The target is a DUF503 domain-containing protein from Spartinivicinus, and the sequence used may be just one domain of it. Its site is largely a face of β-strands, bordered by a helix and loops.

Target sequence: MVIQLLTLFFHLPGCRSLKEKRSRLGGLKDKFGRVTNVAITESDFHDLHQQAEWSVIIMAKDQSTVDRIIAQLELTIDQLDVLLIKITRERL

Starting binder: RESFAEAGKDQAIEAIVAFRKPGLLEPLKPAAAEIPFDDEENDPDSDFIRMVFLAALKKAAKETGNEEIRKVYEEKRKLYDELKAAQ

The binder meets this site with its first and third helices. Nothing here has been measured: all structures and outcomes are computed predictions.

## Round 1: position 20

With glutamate in place of Arg20, predicted engagement falls below that of the starting design, which stays the running best. The binder's arginine forms a salt bridge with target Glu90. Glutamate rests against target Leu5 but brings a negative charge near Glu90, probably turning attraction into repulsion.

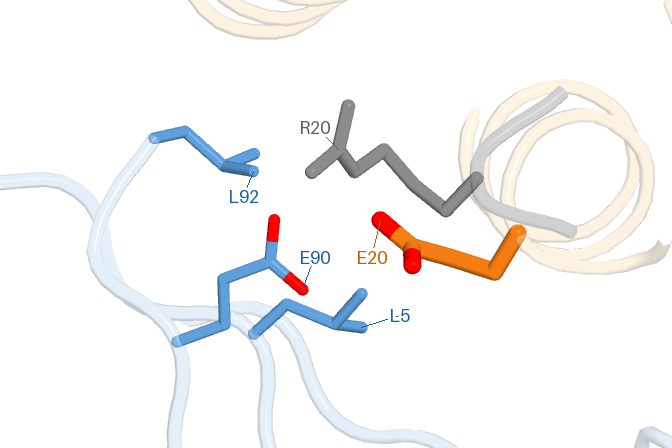
Glutamate in place of Arg20 with target Leu5, Glu90 and Leu92; old side chains are gray, new ones orange and target residues blue. In every panel, a dashed line is a polar contact in that particular model; the text follows the consensus of the predictions, so the two can differ.

## Round 2: positions 10, 13, 16 and 48

The variant with glutamate in place of Asp10, serine in place of Ile13, and valine in place of both Ile16 and Phe48 has poorer predicted binding and is dropped. The binder shifts pose, and none of these positions holds a steady contact. Asp10's salt bridge to target Lys29 disappears, as does the packing of the other three around target Ile57. Shrinking those side chains plausibly undermines the interface, though their effects cannot be separated.

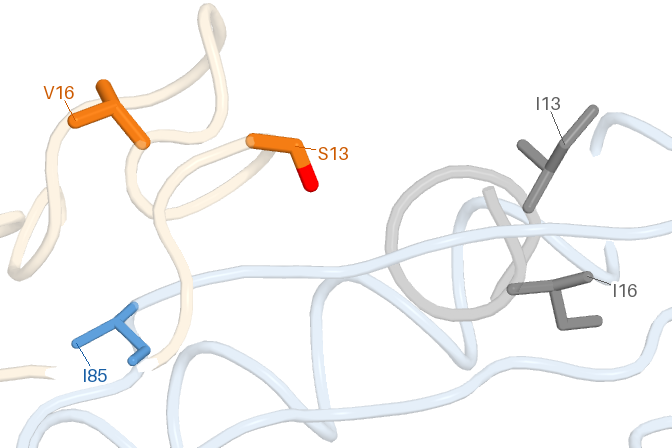
Serine in place of Ile13 and valine in place of Ile16 with target Ile85, the old binder overlaid on the new pose.

## Round 3: position 13

Glutamine in place of Ile13 makes a far poorer binder in the model and is discarded. Isoleucine lies across two target strands, Ala39 to Thr41 and Ser55 to Ile57. Glutamine keeps no lasting contact and the pose changes, suggesting that a long, flexible amide fits this partly hydrophobic patch badly.

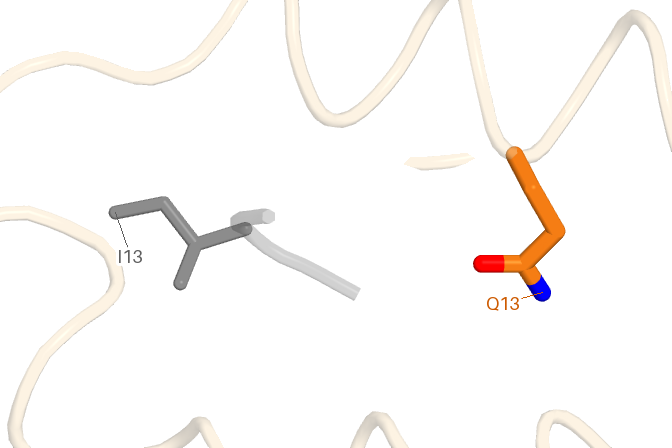
Glutamine in place of Ile13, the old binder overlaid on the new pose, with no target residue close enough to draw.

## Round 4: positions 14, 17 and 20

If the binder takes on tyrosine in place of Glu14, threonine in place of Val17 and asparagine in place of Arg20, engagement is expected to suffer, so the running best stands. Position 14 loses a faint touch on target Thr41, position 17 now only grazes Ser43 and Ser55, and the short, neutral asparagine gives up the Glu90 salt bridge. Binder Ile13 also leaves target Val56. Any of these losses could contribute.

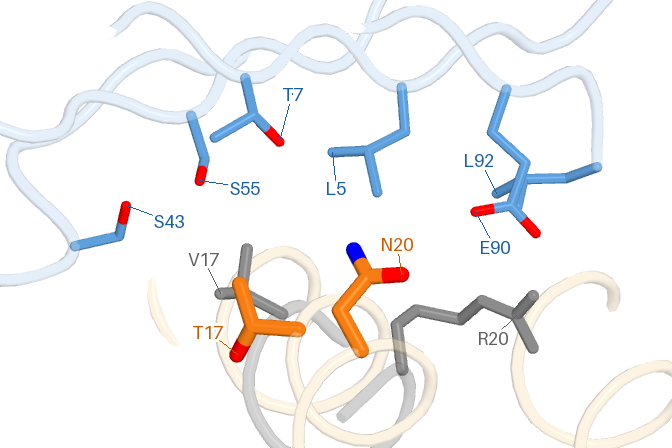
Asparagine in place of Arg20 and threonine in place of Val17, with target Leu5, Thr7, Ser43, Ser55, Glu90 and Leu92.

## Round 5: position 30

With glutamate in place of Pro30, predicted binding improves, and this becomes the running best. Neither residue makes steady contact with the target, so contacts do not explain the gain. Replacing proline may stabilize the binder's second helix.

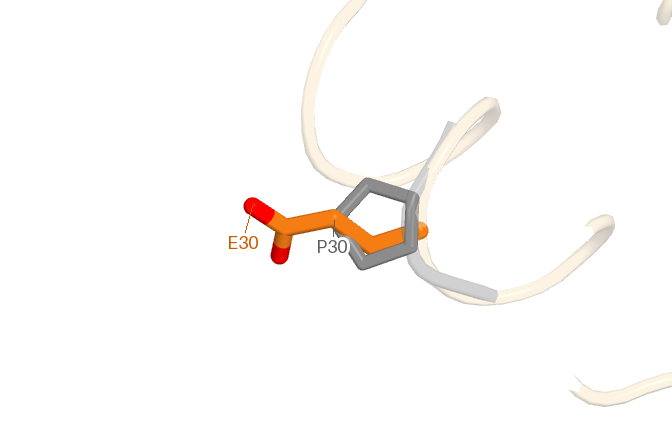
Glutamate in place of Pro30, with no target residue close enough to draw.

## Round 6: positions 10, 20 and 59

Serine in place of Asp10, asparagine in place of Arg20 and glutamine in place of Lys59 sharply reduce modelled binding and are not kept. The salt bridges from position 10 to target Lys29 and from 20 and 59 to Glu90 all go. Glutamine hydrogen-bonds to Glu90 and still touches Leu92, but loses lysine's bond to the Arg91 backbone. Binder Val52 gains contact with target Met59, apparently too little to offset the missing charge pairs.

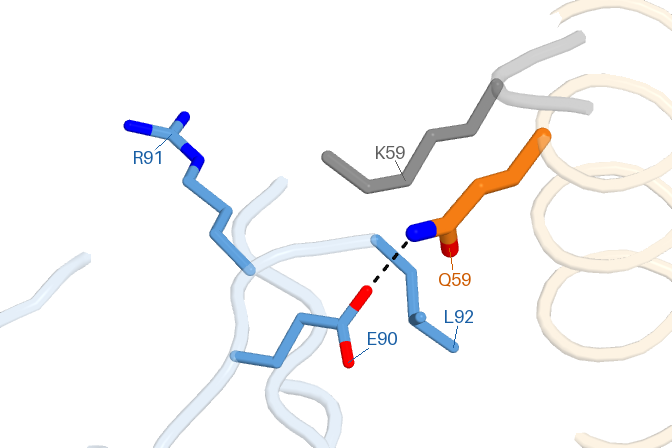
Glutamine in place of Lys59, with target Glu90, Arg91 and Leu92.

## Round 7: position 44

Phenylalanine in place of Pro44 lowers predicted engagement, leaving the running best unchanged. The ring presses against target Thr36 and Asn37, which this loop proline only brushes, while binder Lys9 stops packing against target Val38. Added contact at this polar edge may come at the cost of loop shape or neighbouring interactions.

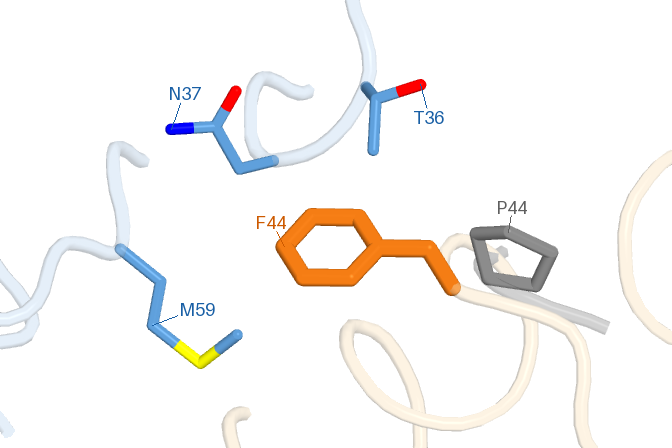
Phenylalanine in place of Pro44, with target Thr36, Asn37 and Met59.

## Round 8: positions 16, 48 and 59

Leucine in place of both Ile16 and Phe48, with methionine in place of Lys59, is computed to be highly detrimental and is dropped. The model cannot place this binder reliably. In the running best, Ile16 and Phe48 both meet target Ile57, and Lys59 pairs with Glu90. All the replacements are hydrophobic, so the lost shape, charge or both may matter.

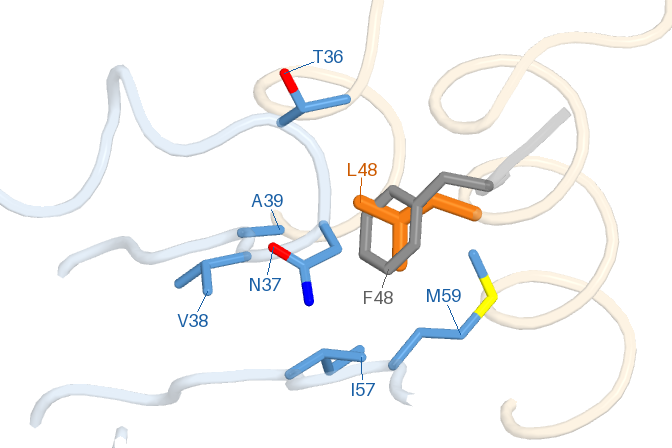
Leucine in place of Phe48, with target Thr36, Asn37, Val38, Ala39, Ile57 and Met59.

## Round 9: position 13

Threonine in place of Ile13 gives a roughly equivalent predicted binder, and the running best keeps isoleucine. Threonine retains target Thr41, Ser55 and Ile57 while giving up Ala39, Ile40 and Val56. Unlike serine or glutamine, it shares isoleucine's β-branched shape, which may be what this spot needs most.

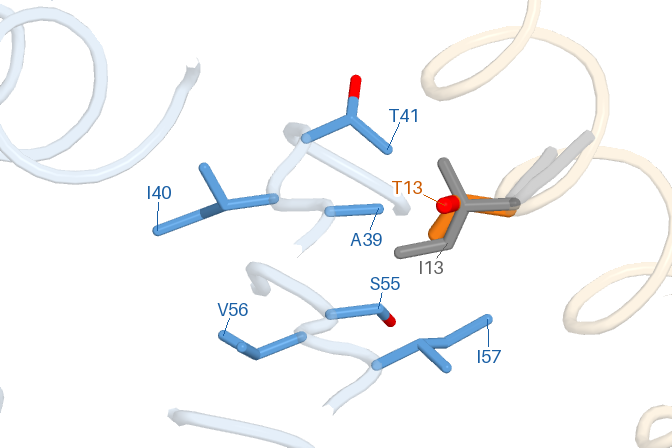
Threonine in place of Ile13, with target Ala39, Ile40, Thr41, Ser55, Val56 and Ile57.

## Round 10: position 48

If the binder takes on glycine in place of Phe48, predicted engagement is severely impaired, so phenylalanine stays. Its ring covers target Asn37, Val38, Ala39, Ile57 and Met59, and without it no dependable pose emerges. This lone mutation points to Phe48 as an anchor, although glycine may also weaken the third helix.

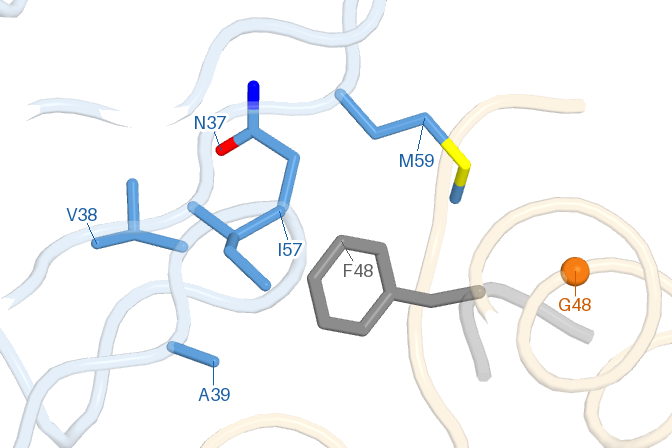
Glycine in place of Phe48, with target Asn37, Val38, Ala39, Ile57 and Met59.

## Round 11: positions 6, 20 and 43

With serine in place of Glu6, lysine in place of Arg20 and glycine in place of Asp43, modelled binding improves, and all three enter the running best. Lysine preserves the salt bridge to target Glu90 but drops arginine's contact with Leu5. The two loop positions have no steady target contact before or after, so the contacts leave the gain unexplained.

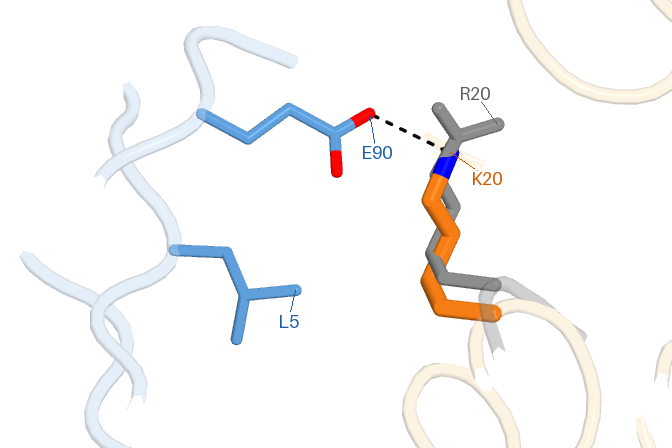
Lysine in place of Arg20, with target Leu5 and Glu90.

## Round 12: positions 14, 16, 48 and 51

Tryptophan in place of Glu14, asparagine in place of Ile16, tyrosine in place of Phe48 and alanine in place of Met51 greatly reduce predicted binding and are discarded. The binder's placement becomes uncertain. The mutations add bulk near target Thr41, put polar groups where Ile16 and Phe48 meet Ile57, and shorten the side chain that reaches Met1 and Met59. No single cause can be picked out.

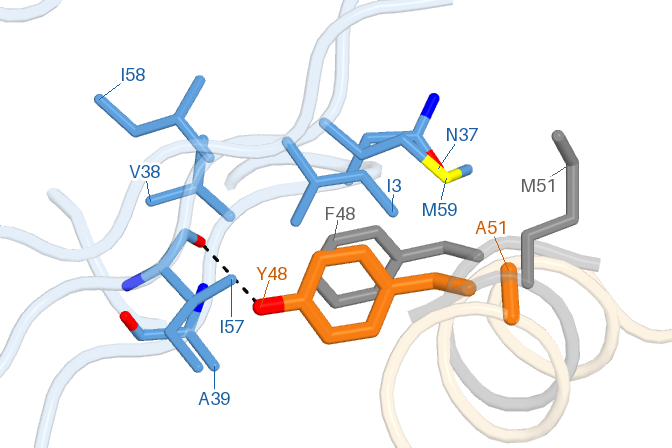
Tyrosine in place of Phe48 and alanine in place of Met51, with target Ile3, Asn37, Val38, Ala39, Ile57, Ile58 and Met59.

## Round 13: positions 2, 6, 22 and 51

Arginine in place of Glu2, leucine in place of Ser6, lysine in place of Pro22 and glutamine in place of Met51 raise predicted engagement, giving a new running best. Only position 51 steadily touches the target, and glutamine keeps Met59 while losing Met1. The contacts do not account for the improvement; removing another helical proline might help the fold.

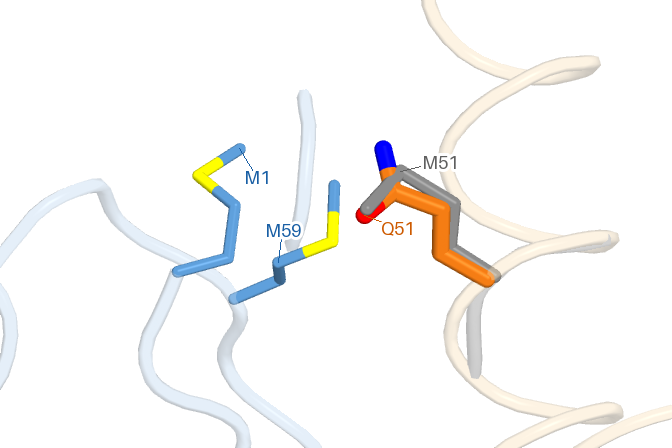
Glutamine in place of Met51, with target Met1 and Met59.

## Round 14: positions 9, 20 and 48

The variant with isoleucine in place of Lys9, glutamine in place of Lys20 and leucine in place of Phe48 is predicted to bind far worse and is dropped. No trustworthy pose is found. Lys9 hydrogen-bonds to the backbone of target Gly33, Val35 and Val38, which isoleucine's side chain cannot do. The Glu90 partner at position 20 and the ring at 48 vanish too, so the cause may be shared.

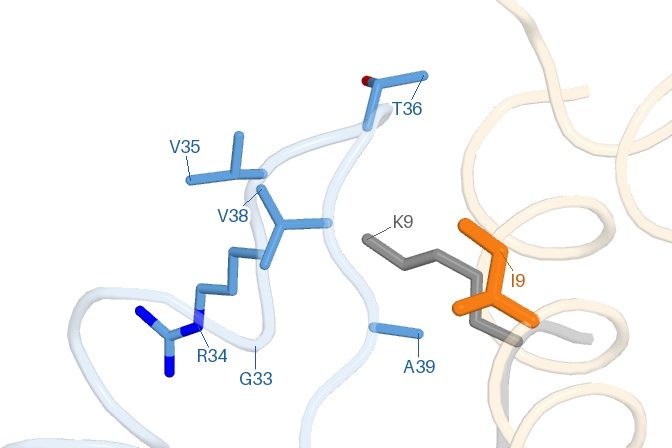
Isoleucine in place of Lys9, with target Gly33, Arg34, Val35, Thr36, Val38 and Ala39.

## Round 15: positions 21, 52, 55 and 63

Histidine in place of Lys21, leucine in place of Val52, tyrosine in place of Ala55 and arginine in place of Glu63 make a much poorer predicted binder and are not kept. Histidine trades lysine's hydrogen bond to target Thr7 and salt bridge to Glu53 for Ser43 packing and a Glu53 hydrogen bond. Leucine keeps Ile57 but loses Ile3, and arginine removes a like charge near Glu90 without pairing with it.

Tyrosine, like alanine, touches target Leu92, but binder Lys59 loses its packing on Glu90 and Leu92 and its bond to Arg91. Added bulk may displace it, outweighing new contacts from binder Glu14 and Asp45.

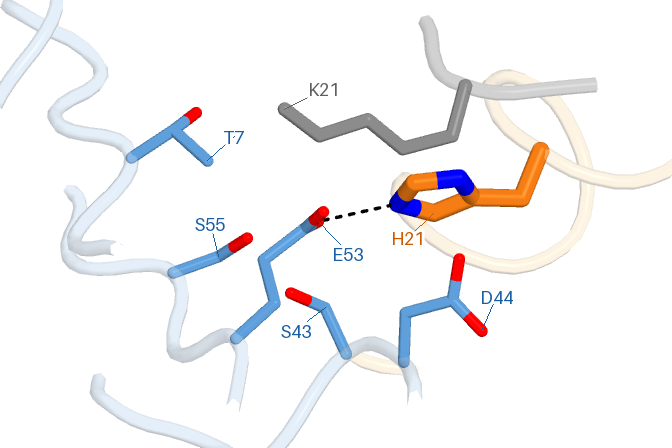
Histidine in place of Lys21, with target Thr7, Ser43, Asp44, Glu53 and Ser55.

## Round 16: positions 19, 20 and 38

If the binder takes on tryptophan in place of Phe19, arginine in place of Lys20 and threonine in place of Asp38, predicted engagement is enhanced, and all three are kept. The larger tryptophan ring reaches target Leu92, which phenylalanine does not. Arginine retains the Glu90 salt bridge and Leu5 contact that lysine has by now, and also packs against Glu90. Position 38 stays off the interface. Either new contact could help, but neither is tested alone.

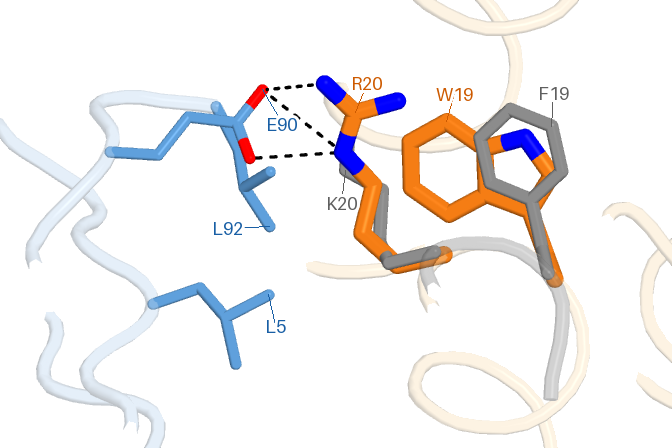
Arginine in place of Lys20 and tryptophan in place of Phe19, with target Leu5, Glu90 and Leu92.

## What the target wants

The round 16 design is the overall best, with a confidently modelled interface and far better predicted binding than the start. It carries Arg2, Leu6, Trp19, Lys22, Glu30, Thr38, Gly43 and Gln51, with Arg20 restored.

Final binder: RRSFALAGKDQAIEAIVAWRKKGLLEPLKEAAAEIPFTDEENGPDSDFIRQVFLAALKKAAKETGNEEIRKVYEEKRKLYDELKAAQ

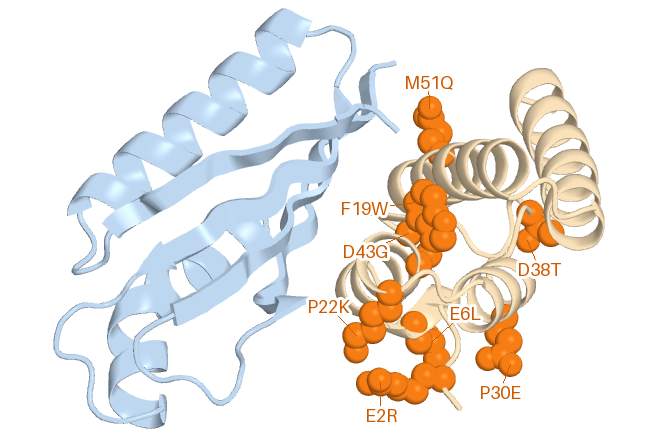
The final complex, target pale blue and binder pale orange, with side chains that differ from the start as orange spheres.

The predictions favor a hydrophobic centre around target Ile57, built from binder Phe48, a β-branched residue at 13, Ile16 and Val52. Around it, they favor a positive charge at 20 facing target Glu90, and retaining Lys59 for Glu90 and Arg91, Lys9 for the backbone near Val35, and Asp10 for Lys29. Trp19 against target Leu92 and Gln51 against Met59 both fit. Support is firmest at 13, 20 and 48, which are each mutated alone.

The predictions disfavor an acid at 20, glutamine at 13 and phenylalanine at 44, and every variant lacking Phe48 fares worse. More tentatively, they argue against removing the salt bridges or crowding 52 and 55. Positions away from the target also deserve attention, as Glu30 improves the prediction without any steady contact.